Scientist: The target is the acyl carrier protein AcpXL from Pseudomonadota: MSTTFDKVAKIIADTSEIDIDTITPESHTIDDLGIDSLDFLDIVFAIDKEFGIKVPLEKWTQEVNDGKASTDDYFVMKNLCAKIDALVAAKTA

The starting antibody Fv has heavy (HC) and light (LC) chains, each numbered sequentially: VH: QVQLVQSGAEVKKPGASVKVSCKASGYNFKNHRINWMRQAPGQGLEWMGWIKPNGGETTYADKFQGRVTFTLDTSISTAYMELSRLRSDDTAVYYCARVRLSTDALHYWGQGTLVTVSS VL: DVVMTQSPLSLPVTLGQPASISCRSSQSVLGFLGFLSLHWYLQKPGQSPQLLIYLASQRASGVPDRFSGSGSGTDFTLKISRVEAEDVGVYYCMQYSQGLYTFGQGTKLEIK

A model of the two together, with the target as the first chain:
């Protein structure tokens, strides 16, 4: 019943006191929702716990700094959720 | 479409104050800092500081500390920059710009406001 | 205090030829989550500045692919592969670190 998007949206809403109804698959978690770096780290910790994974923020940051990815690849809700799904799948494989 | 529209040109005498407005549209005003810059004729860009609409936190560049004040009217999505004790070398075009928080880059700029300080 | 140094300050270029602008910072420029917070702007004559490149290498929306940025540490480069007439203006690098922004001095690009 509950999708990855639904779970992540609830984590964001609970952590940052953002109205869950304003969160869409196209939402940029930082730019559109106004989440600062400390709140984003708290959200990542909650994601790690909820999905039993470790989000590799340092690797993602390095890929952006190396010009191999854009920030949208990681921070737009639909893309974030796809990355989480891939991490979950890799863990259970 | 994010848009920043600034108030019109001003002519002031030395010792006066000026207040420039920056009306924002096309985004959630509370979510993003507004930066202020200026550019004297024939010179480069100079950062003056920023204001965070959520909570009103400000940071001023050292050069302007004590002379510049940033304020807001959130009901009309407008930021203000007030510069006091004007001198002739304050003659410049003043810009507001909005960051993207994820990049800290100034993605959207106002059209600029010419402030001329002359006796 | 971060100091941003651009070179050259004046860049006459033949139409259709490449151009390269250097920006050096006095210290590393790390921003949100450790991203390289080094950005490039173009101010065309009579206009507001516009963002060209953010985070050292990322092209802003609508910027042609003849513009590219690279660099790491303290040394950054903006390249234009084939200069067009509309590329005339002043190019600025800018950094953000520890709550503060700093612009380079600018590089004036002209068609010779």
């Amino acid at each position: 019943m509950s999708t990855t998007f639904d779970k992540v949206a609830k984590i964001i809403a609970d952590t940052s006191e953002i109205d869950i109804d304003t969160i869409t698959p196209e939402s940029h978690t930082i730019d559109d929702l106004g989440i600062d770096s400390l709140d984003f780290l708290d959200i990542v910790f909650a994601i790690d716990k909820e999905f039993g994974i470790k989000v590799p923020l340092e690797k993602w940051t390095q890929e952006v700094n190396d010009g191999k990815a854009s920030t949208d690849d990681y921070f737009v809700m639909k893309n974030l959720c796809a990355k989480i799904d891939a991490l979950v799948a890799a863990k259970t494989a | 479409q994010v848009q920043l529209v600034q108030s019109g040109a001003e002519v002031k005498k030395p010792g006066a104050s000026v207040k420039v407005s920056c009306k924002a549209s096309g985004y959630n005003f509370k979510n993003h800092r507004i930066n202020w810059m200026r550019q004297a004729p024939g010179q480069g860009l100079e950062w003056m500081g920023w204001i965070k609409p959520n909570g009103g936190e400000t940071t001023y560049a050292d050069k302007f500390q004590g002379r510049v004040t940033f304020t807001l009217d959130t009901s009309i999505s407008t930021a203000y920059m007030e510069l006091s004790r004007l001198r002739s070398d304050d003659t410049a075009v003043y810009y507001c710009a909005r960051v993207r928080l994820s990049t800290d880059a100034l993605h959207y700029w106002g059209q600029g406001t010419l402030v001329t300080v002359s006796s | 205090d971060v100091v941003m140094t651009q070179s050259p300050l004046s860049l006459p270029v033949t139409l259709g030829q490449p151009a390269s602008i250097s920006c050096r910072s006095s210290q590393s420029v790390l921003g949100f989550l450790g991203f390289l917070s080094l950005h490039w702007y173009l101010q065309k004559p009579g206009q507001s500045p516009q963002l060209l490149i953010y985070l050292a290498s990322q092209r802003a929306s609508g910027v042609p692919d003849r513009f590219s940025g690279s660099g790491s540490g303290t040394d950054f480069t903006l390249k234009i592969s084939r200069v067009e007439a509309e590329d005339v203006g002043v190019y600025y690098c800018m950094q953000y670190s520890q709550g503060l922004y700093t612009f380079g001095q600018g590089t004036k690009l002209e068609i010779k």

Colleague: Every structure and binding outcome here is a prediction, untested by experiment.

Scientist: What do HC R100Y and HC L101R, both in CDR-H3, do in the first trial?

Colleague: The variant is predicted to bind more weakly than the start, which remains the incumbent. HC R100 forms salt bridges with target D31 and D72 and hydrogen-bonds to target H28, whereas tyrosine only grazes D31. The new arginine recovers the D72 bridge, but HC S102 loses its hydrogen bonds to target D31. Moving the charge one position apparently fails to reproduce the network.

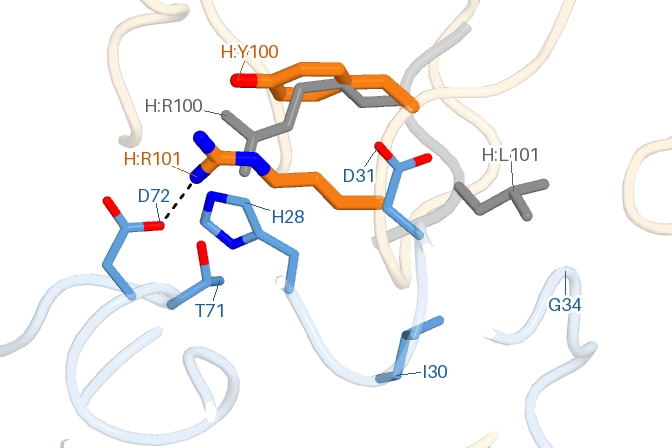
HC R100Y and L101R near target H28, D31 and D72, with old side chains gray, new ones orange and target residues blue. Dashes in these pictures mark polar contacts in a single prediction; some don't hold up in repeat predictions, and the text doesn't count them.

Scientist: What about HC H32Y in CDR-H1, with LC L33V and F35L in CDR-L1?

Colleague: The modelled interaction gets weaker. Tyrosine keeps histidine's contacts with target D31. LC V33 reaches target L57 but loses the backbone hydrogen bond to T61, and both smaller LC side chains lose target F75. This hydrophobic patch may need more bulk.

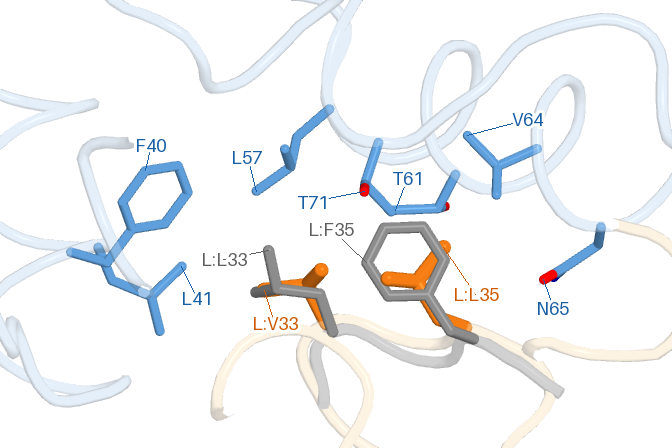
LC L33V and F35L beside target F40, L57, T61 and V64.

Scientist: And histidines, through HC S102H and LC F32H?

Colleague: That design is predicted to bind more weakly. HC H102 spreads across target I35, D36, S37 and F40, but gives up serine's hydrogen bonds to D31. The more polar LC H32 loses target I30, and HC R100 loses target H28 and D72. The added contacts seem insufficient compensation.

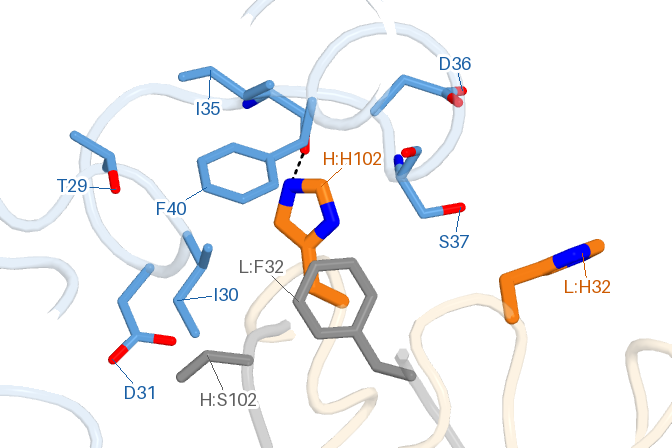
HC S102H and LC F32H with target I30, D31, I35 and S37.

Scientist: Suppose CDR-L1 takes LC F32L, L33F and L36F.

Colleague: The modelled interaction becomes far weaker. The original residues touch target I30 and S37, F40 and F75, and N65, respectively. The variant cannot be placed reliably on the target, so there are no new contacts to explain the drop.

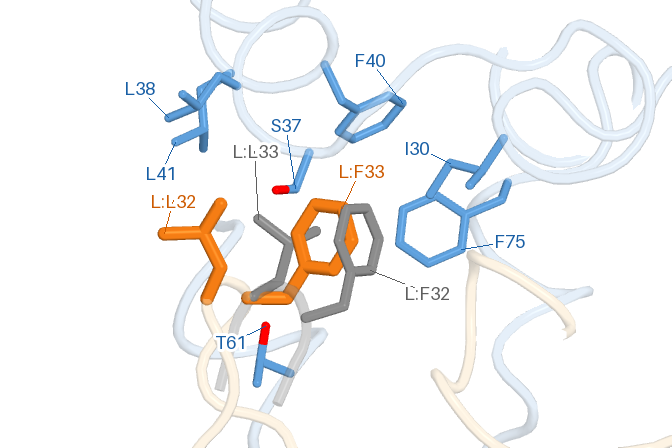
LC F32L and L33F with target I30, S37, F40 and F75.

Scientist: How does HC L101S with LC L33H fare?

Colleague: Predicted binding is about the same, and the incumbent stays. The pose shifts, with HC S101 hydrogen-bonding to the target backbone at I30, G34 and I35, where leucine made a backbone bond to D31. However, LC H33 loses target F75 and T61, and HC R100 loses target H28 and D72. Gains and losses plausibly cancel.

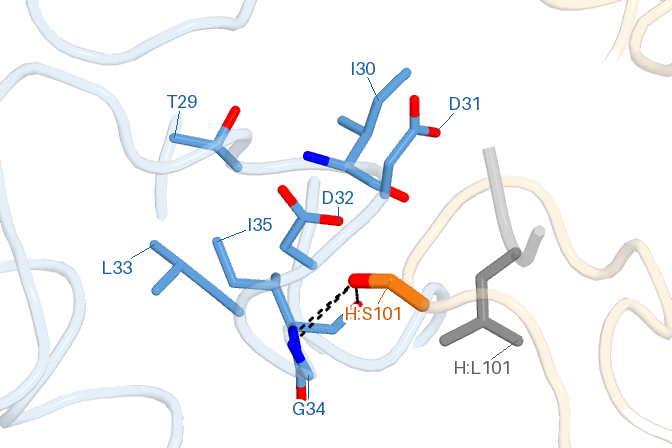
HC L101S beside target I30, D31, G34 and I35.

Scientist: What follows from HC R100L and LC Q98L?

Colleague: A weaker modelled interaction. HC L100 still rests against target D31, but leucine cannot supply arginine's salt bridges or its hydrogen bond to target H28. LC position 98, in CDR-L3, has no persistent contact either way, so I suspect the lost charge, though the trial doesn't isolate it.

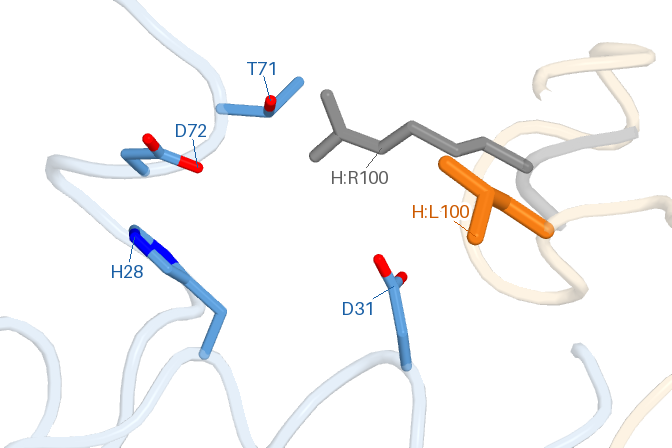
HC R100L among target H28, D31, T71 and D72.

Scientist: Take HC L101P and D104R, plus LC Q58N in CDR-L2.

Colleague: This variant is predicted to bind far more weakly. In the incumbent, the HC L101 backbone bonds to target D31, LC Q58 bonds to the backbone of target A69, and HC D104 makes no lasting contact. No dependable arrangement emerges for the variant, leaving the cause unresolved.

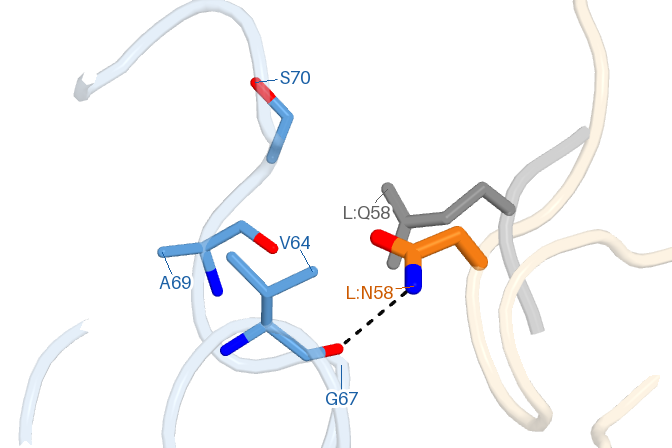
LC Q58N with target V64, G67, A69 and S70.

Scientist: What happens with HC N31L and LC L36I?

Colleague: The modelled interaction gets stronger, and this becomes the incumbent. In CDR-H1, HC N31 only brushes target D31, D32 and G34, while leucine settles against G34. Glycine leaves its backbone accessible, which may suit a nonpolar neighbour. LC I36 preserves the packing and backbone bond with target N65, and either substitution could contribute.

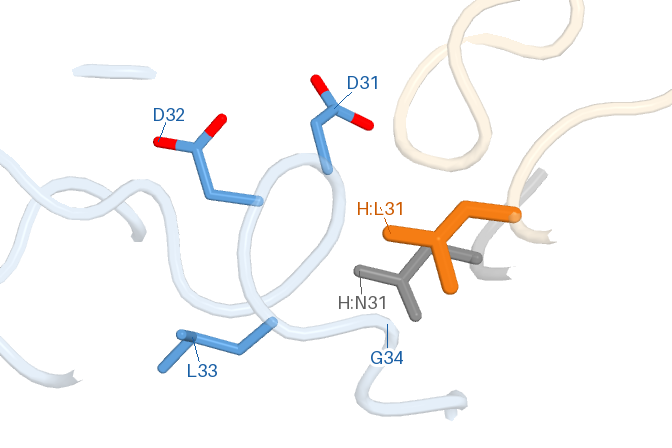
HC N31L beside target D31, D32 and G34.

Scientist: From there, how about HC R100T with LC Q58N?

Colleague: It is predicted to bind more weakly. Threonine forfeits arginine's salt bridges and hardly reaches target D31. In this incumbent, LC Q58 bonds to the target backbone at V64 and A69 and touches S70. Asparagine keeps only the V64 bond, probably because its amide sits on a shorter arm.

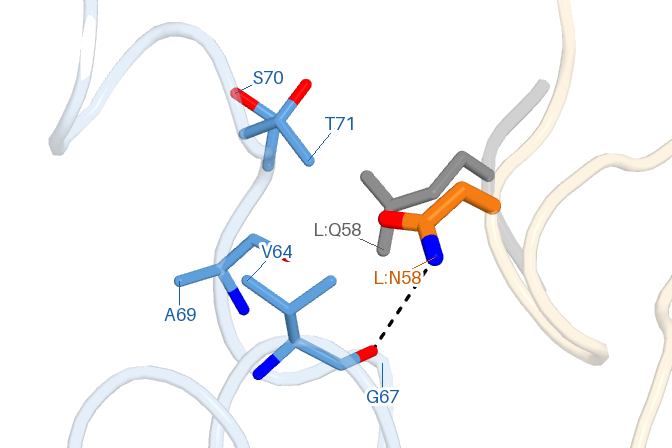
LC Q58N near target V64, A69, S70 and T71.

Scientist: And HC L31I and S102D together with LC G34I?

Colleague: The modelled interaction weakens. Both isoleucines preserve their predecessors' contacts. HC D102 hydrogen-bonds to target H28 and T71, but puts a negative charge near target D31 and D72, so repulsion is a plausible cost. The salt bridge to target D31 passes from HC R100 to HC R98, and LC L33 loses its bond to target T61.

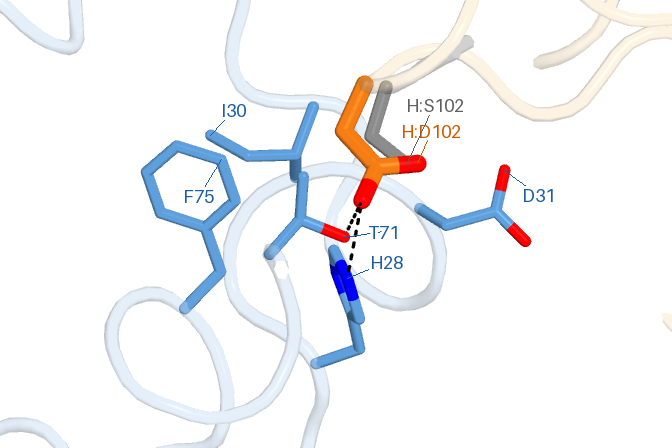
HC S102D among target H28, I30, D31 and T71.

Scientist: What if HC L101P and LC Q58N come as a pair?

Colleague: The result is predicted to bind more weakly. Proline, which lacks a backbone NH, loses the bond to target D31 and makes only glancing contact. LC N58 merely skims target V64, A69 and S70, without glutamine's hydrogen bonds. Neither appears to replace what it removes.

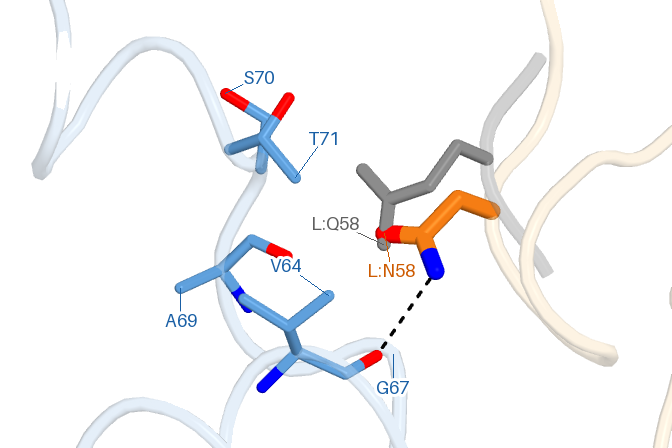
LC Q58N alongside target V64, A69 and S70.

Scientist: How do HC R100S, HC L101P and LC F32I behave together?

Colleague: The design is predicted to bind more tightly, and all three enter the incumbent. The pose shifts. HC S100 trades arginine's salt bridges for a bond to the backbone of target I30, and HC P101 lies against target G34, I35 and D36. LC I32 keeps target S37 but loses I30 and F75. Elsewhere, HC N54 bonds to target E17 and HC R98 pairs with target D32, while HC L31 leaves target G34. Serine may let proline settle against this loop, a fit missing from the earlier proline variants, but the credit belongs to the combination.

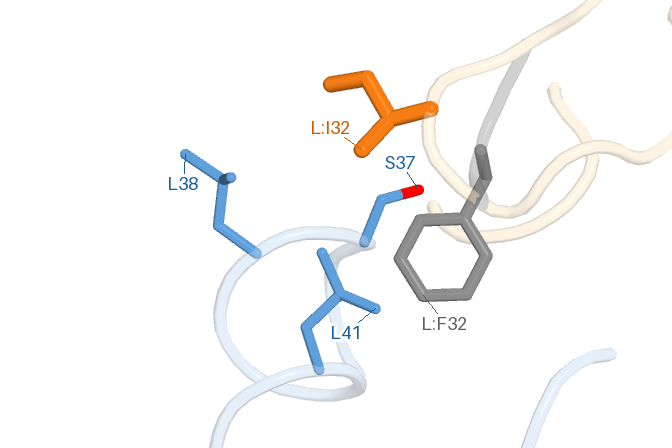
LC F32I near target S37, L38 and L41, with the old binder laid onto the new pose.

Scientist: What do HC T103D and LC F35L do to that design?

Colleague: They make the modelled interaction weaker. HC T103 and LC F35 both contact target I30, and neither replacement does. Leucine also loses target F75, though it gains T71. The links to target E17 and D32 disappear too. A carboxylate and a smaller hydrophobe probably cover this nonpolar spot poorly.

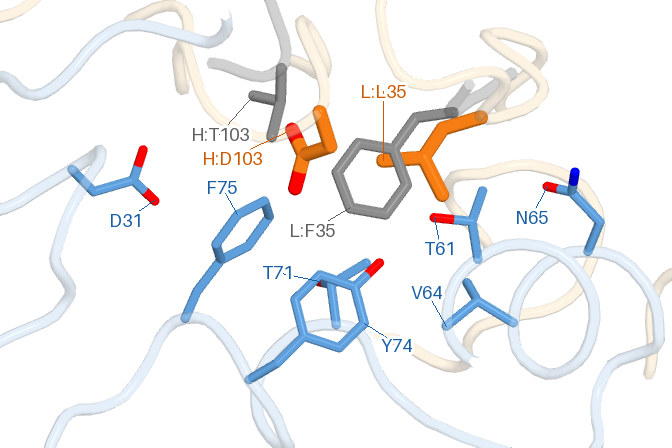
LC F35L and HC T103D with target D31, V64, T71 and F75.

Scientist: And HC N28T and N54K, with LC F35L?

Colleague: That variant is predicted to bind far more weakly. In CDR-H2, HC K54 loses asparagine's bond to target E17 and only grazes S16, forming no salt bridge despite its charge. LC L35 again lacks target I30 and F75, and HC S100 swaps its bond from the target I30 backbone to D31. HC position 28 has no stable contact either way, making the other substitutions likelier causes.

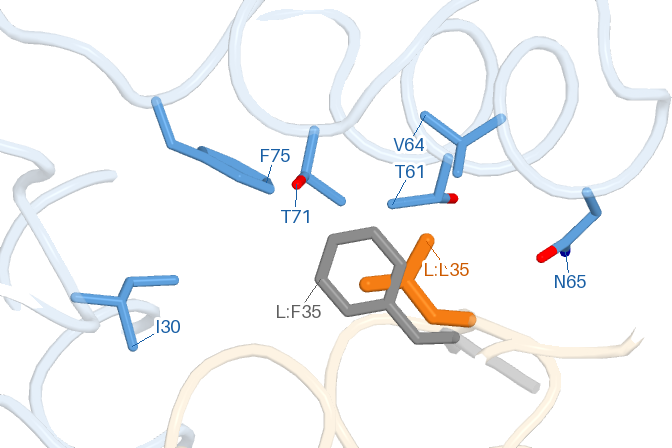
LC F35L among target I30, T61, V64 and F75.

Scientist: What about HC S100K and T103V with LC F35Y?

Colleague: The modelled interaction gets much weaker. Lysine forms a salt bridge with target D31, but all three positions lose target I30. LC Y35 also loses target F75, perhaps because its hydroxyl fits that nonpolar patch badly. Links to target E17, D32 and the I35 backbone go as well, seemingly outweighing the restored charge.

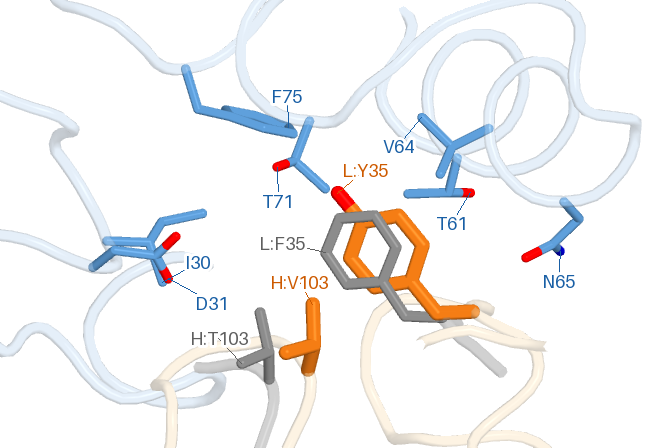
LC F35Y and HC T103V near target I30, D31, T71 and F75.

Scientist: How does the trial of LC L30V and S57A turn out?

Colleague: It is predicted to bind more tightly and becomes the incumbent. The direct contacts don't explain why: LC position 30 has no consistent contact, and in CDR-L2 alanine loses serine's bond to the backbone of target V64. The loops may instead settle better, since LC I32 gains target L41, LC L55 gains target V64, and the LC L33 backbone bonds to target T61.

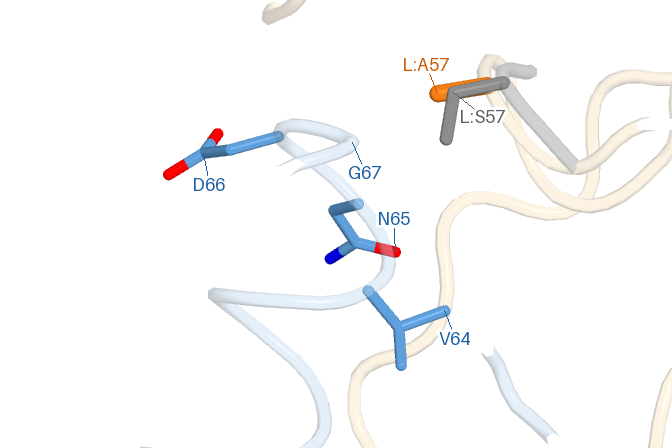
LC S57A beside target V64, N65, D66 and G67.

Scientist: Which design is best overall?

Colleague: This incumbent, predicted to bind far more tightly than the start. It carries HC N31L, R100S and L101P, plus LC L30V, F32I, L36I and S57A: VH: QVQLVQSGAEVKKPGASVKVSCKASGYNFKLHRINWMRQAPGQGLEWMGWIKPNGGETTYADKFQGRVTFTLDTSISTAYMELSRLRSDDTAVYYCARVSPSTDALHYWGQGTLVTVSS VL: DVVMTQSPLSLPVTLGQPASISCRSSQSVVGILGFISLHWYLQKPGQSPQLLIYLAAQRASGVPDRFSGSGSGTDFTLKISRVEAEDVGVYYCMQYSQGLYTFGQGTKLEIK

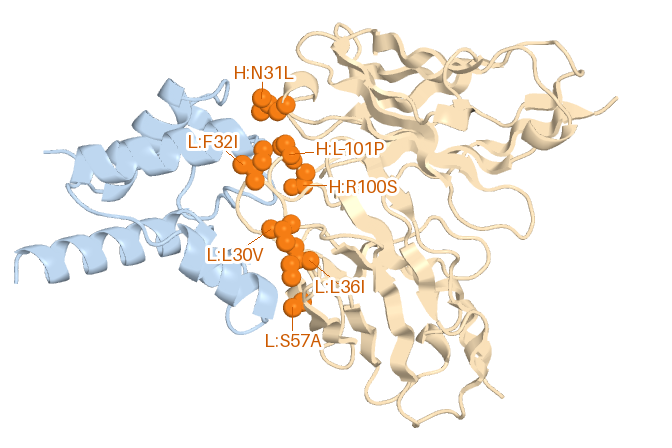
The whole final complex, with the target pale blue, the binder pale orange and side chains that differ from the start as orange spheres.

Scientist: So what does this target want from a binder?

Colleague: The predictions favor a hydrophobic CDR-L1, with LC I32 and L33 covering target L41 and F40, and phenylalanine at LC 35 against target I30, V64 and F75. Backbone bonds from LC L33, G34 and I36 hold target T61 and N65. In CDR-H3 they favor compact, uncharged residues, HC S100, P101, S102 and T103, fitted against the target loop from I30 to D36. Polar groups complete the interface: HC N54 meets target E17, LC Y54 meets target D31 and T71, and LC Q58 reaches the target backbone at V64, A69 and T71.

They disfavor designs with leucine or tyrosine at LC 35, a shorter amide at LC 58, lysine at HC 54, or aspartate at HC 102 or 103. Replacing HC R100 pays off only in the combination that shifts the pose, and adding positive charge is no guarantee, even on this acidic surface. Since every trial combines substitutions, these preferences for individual positions remain inferences.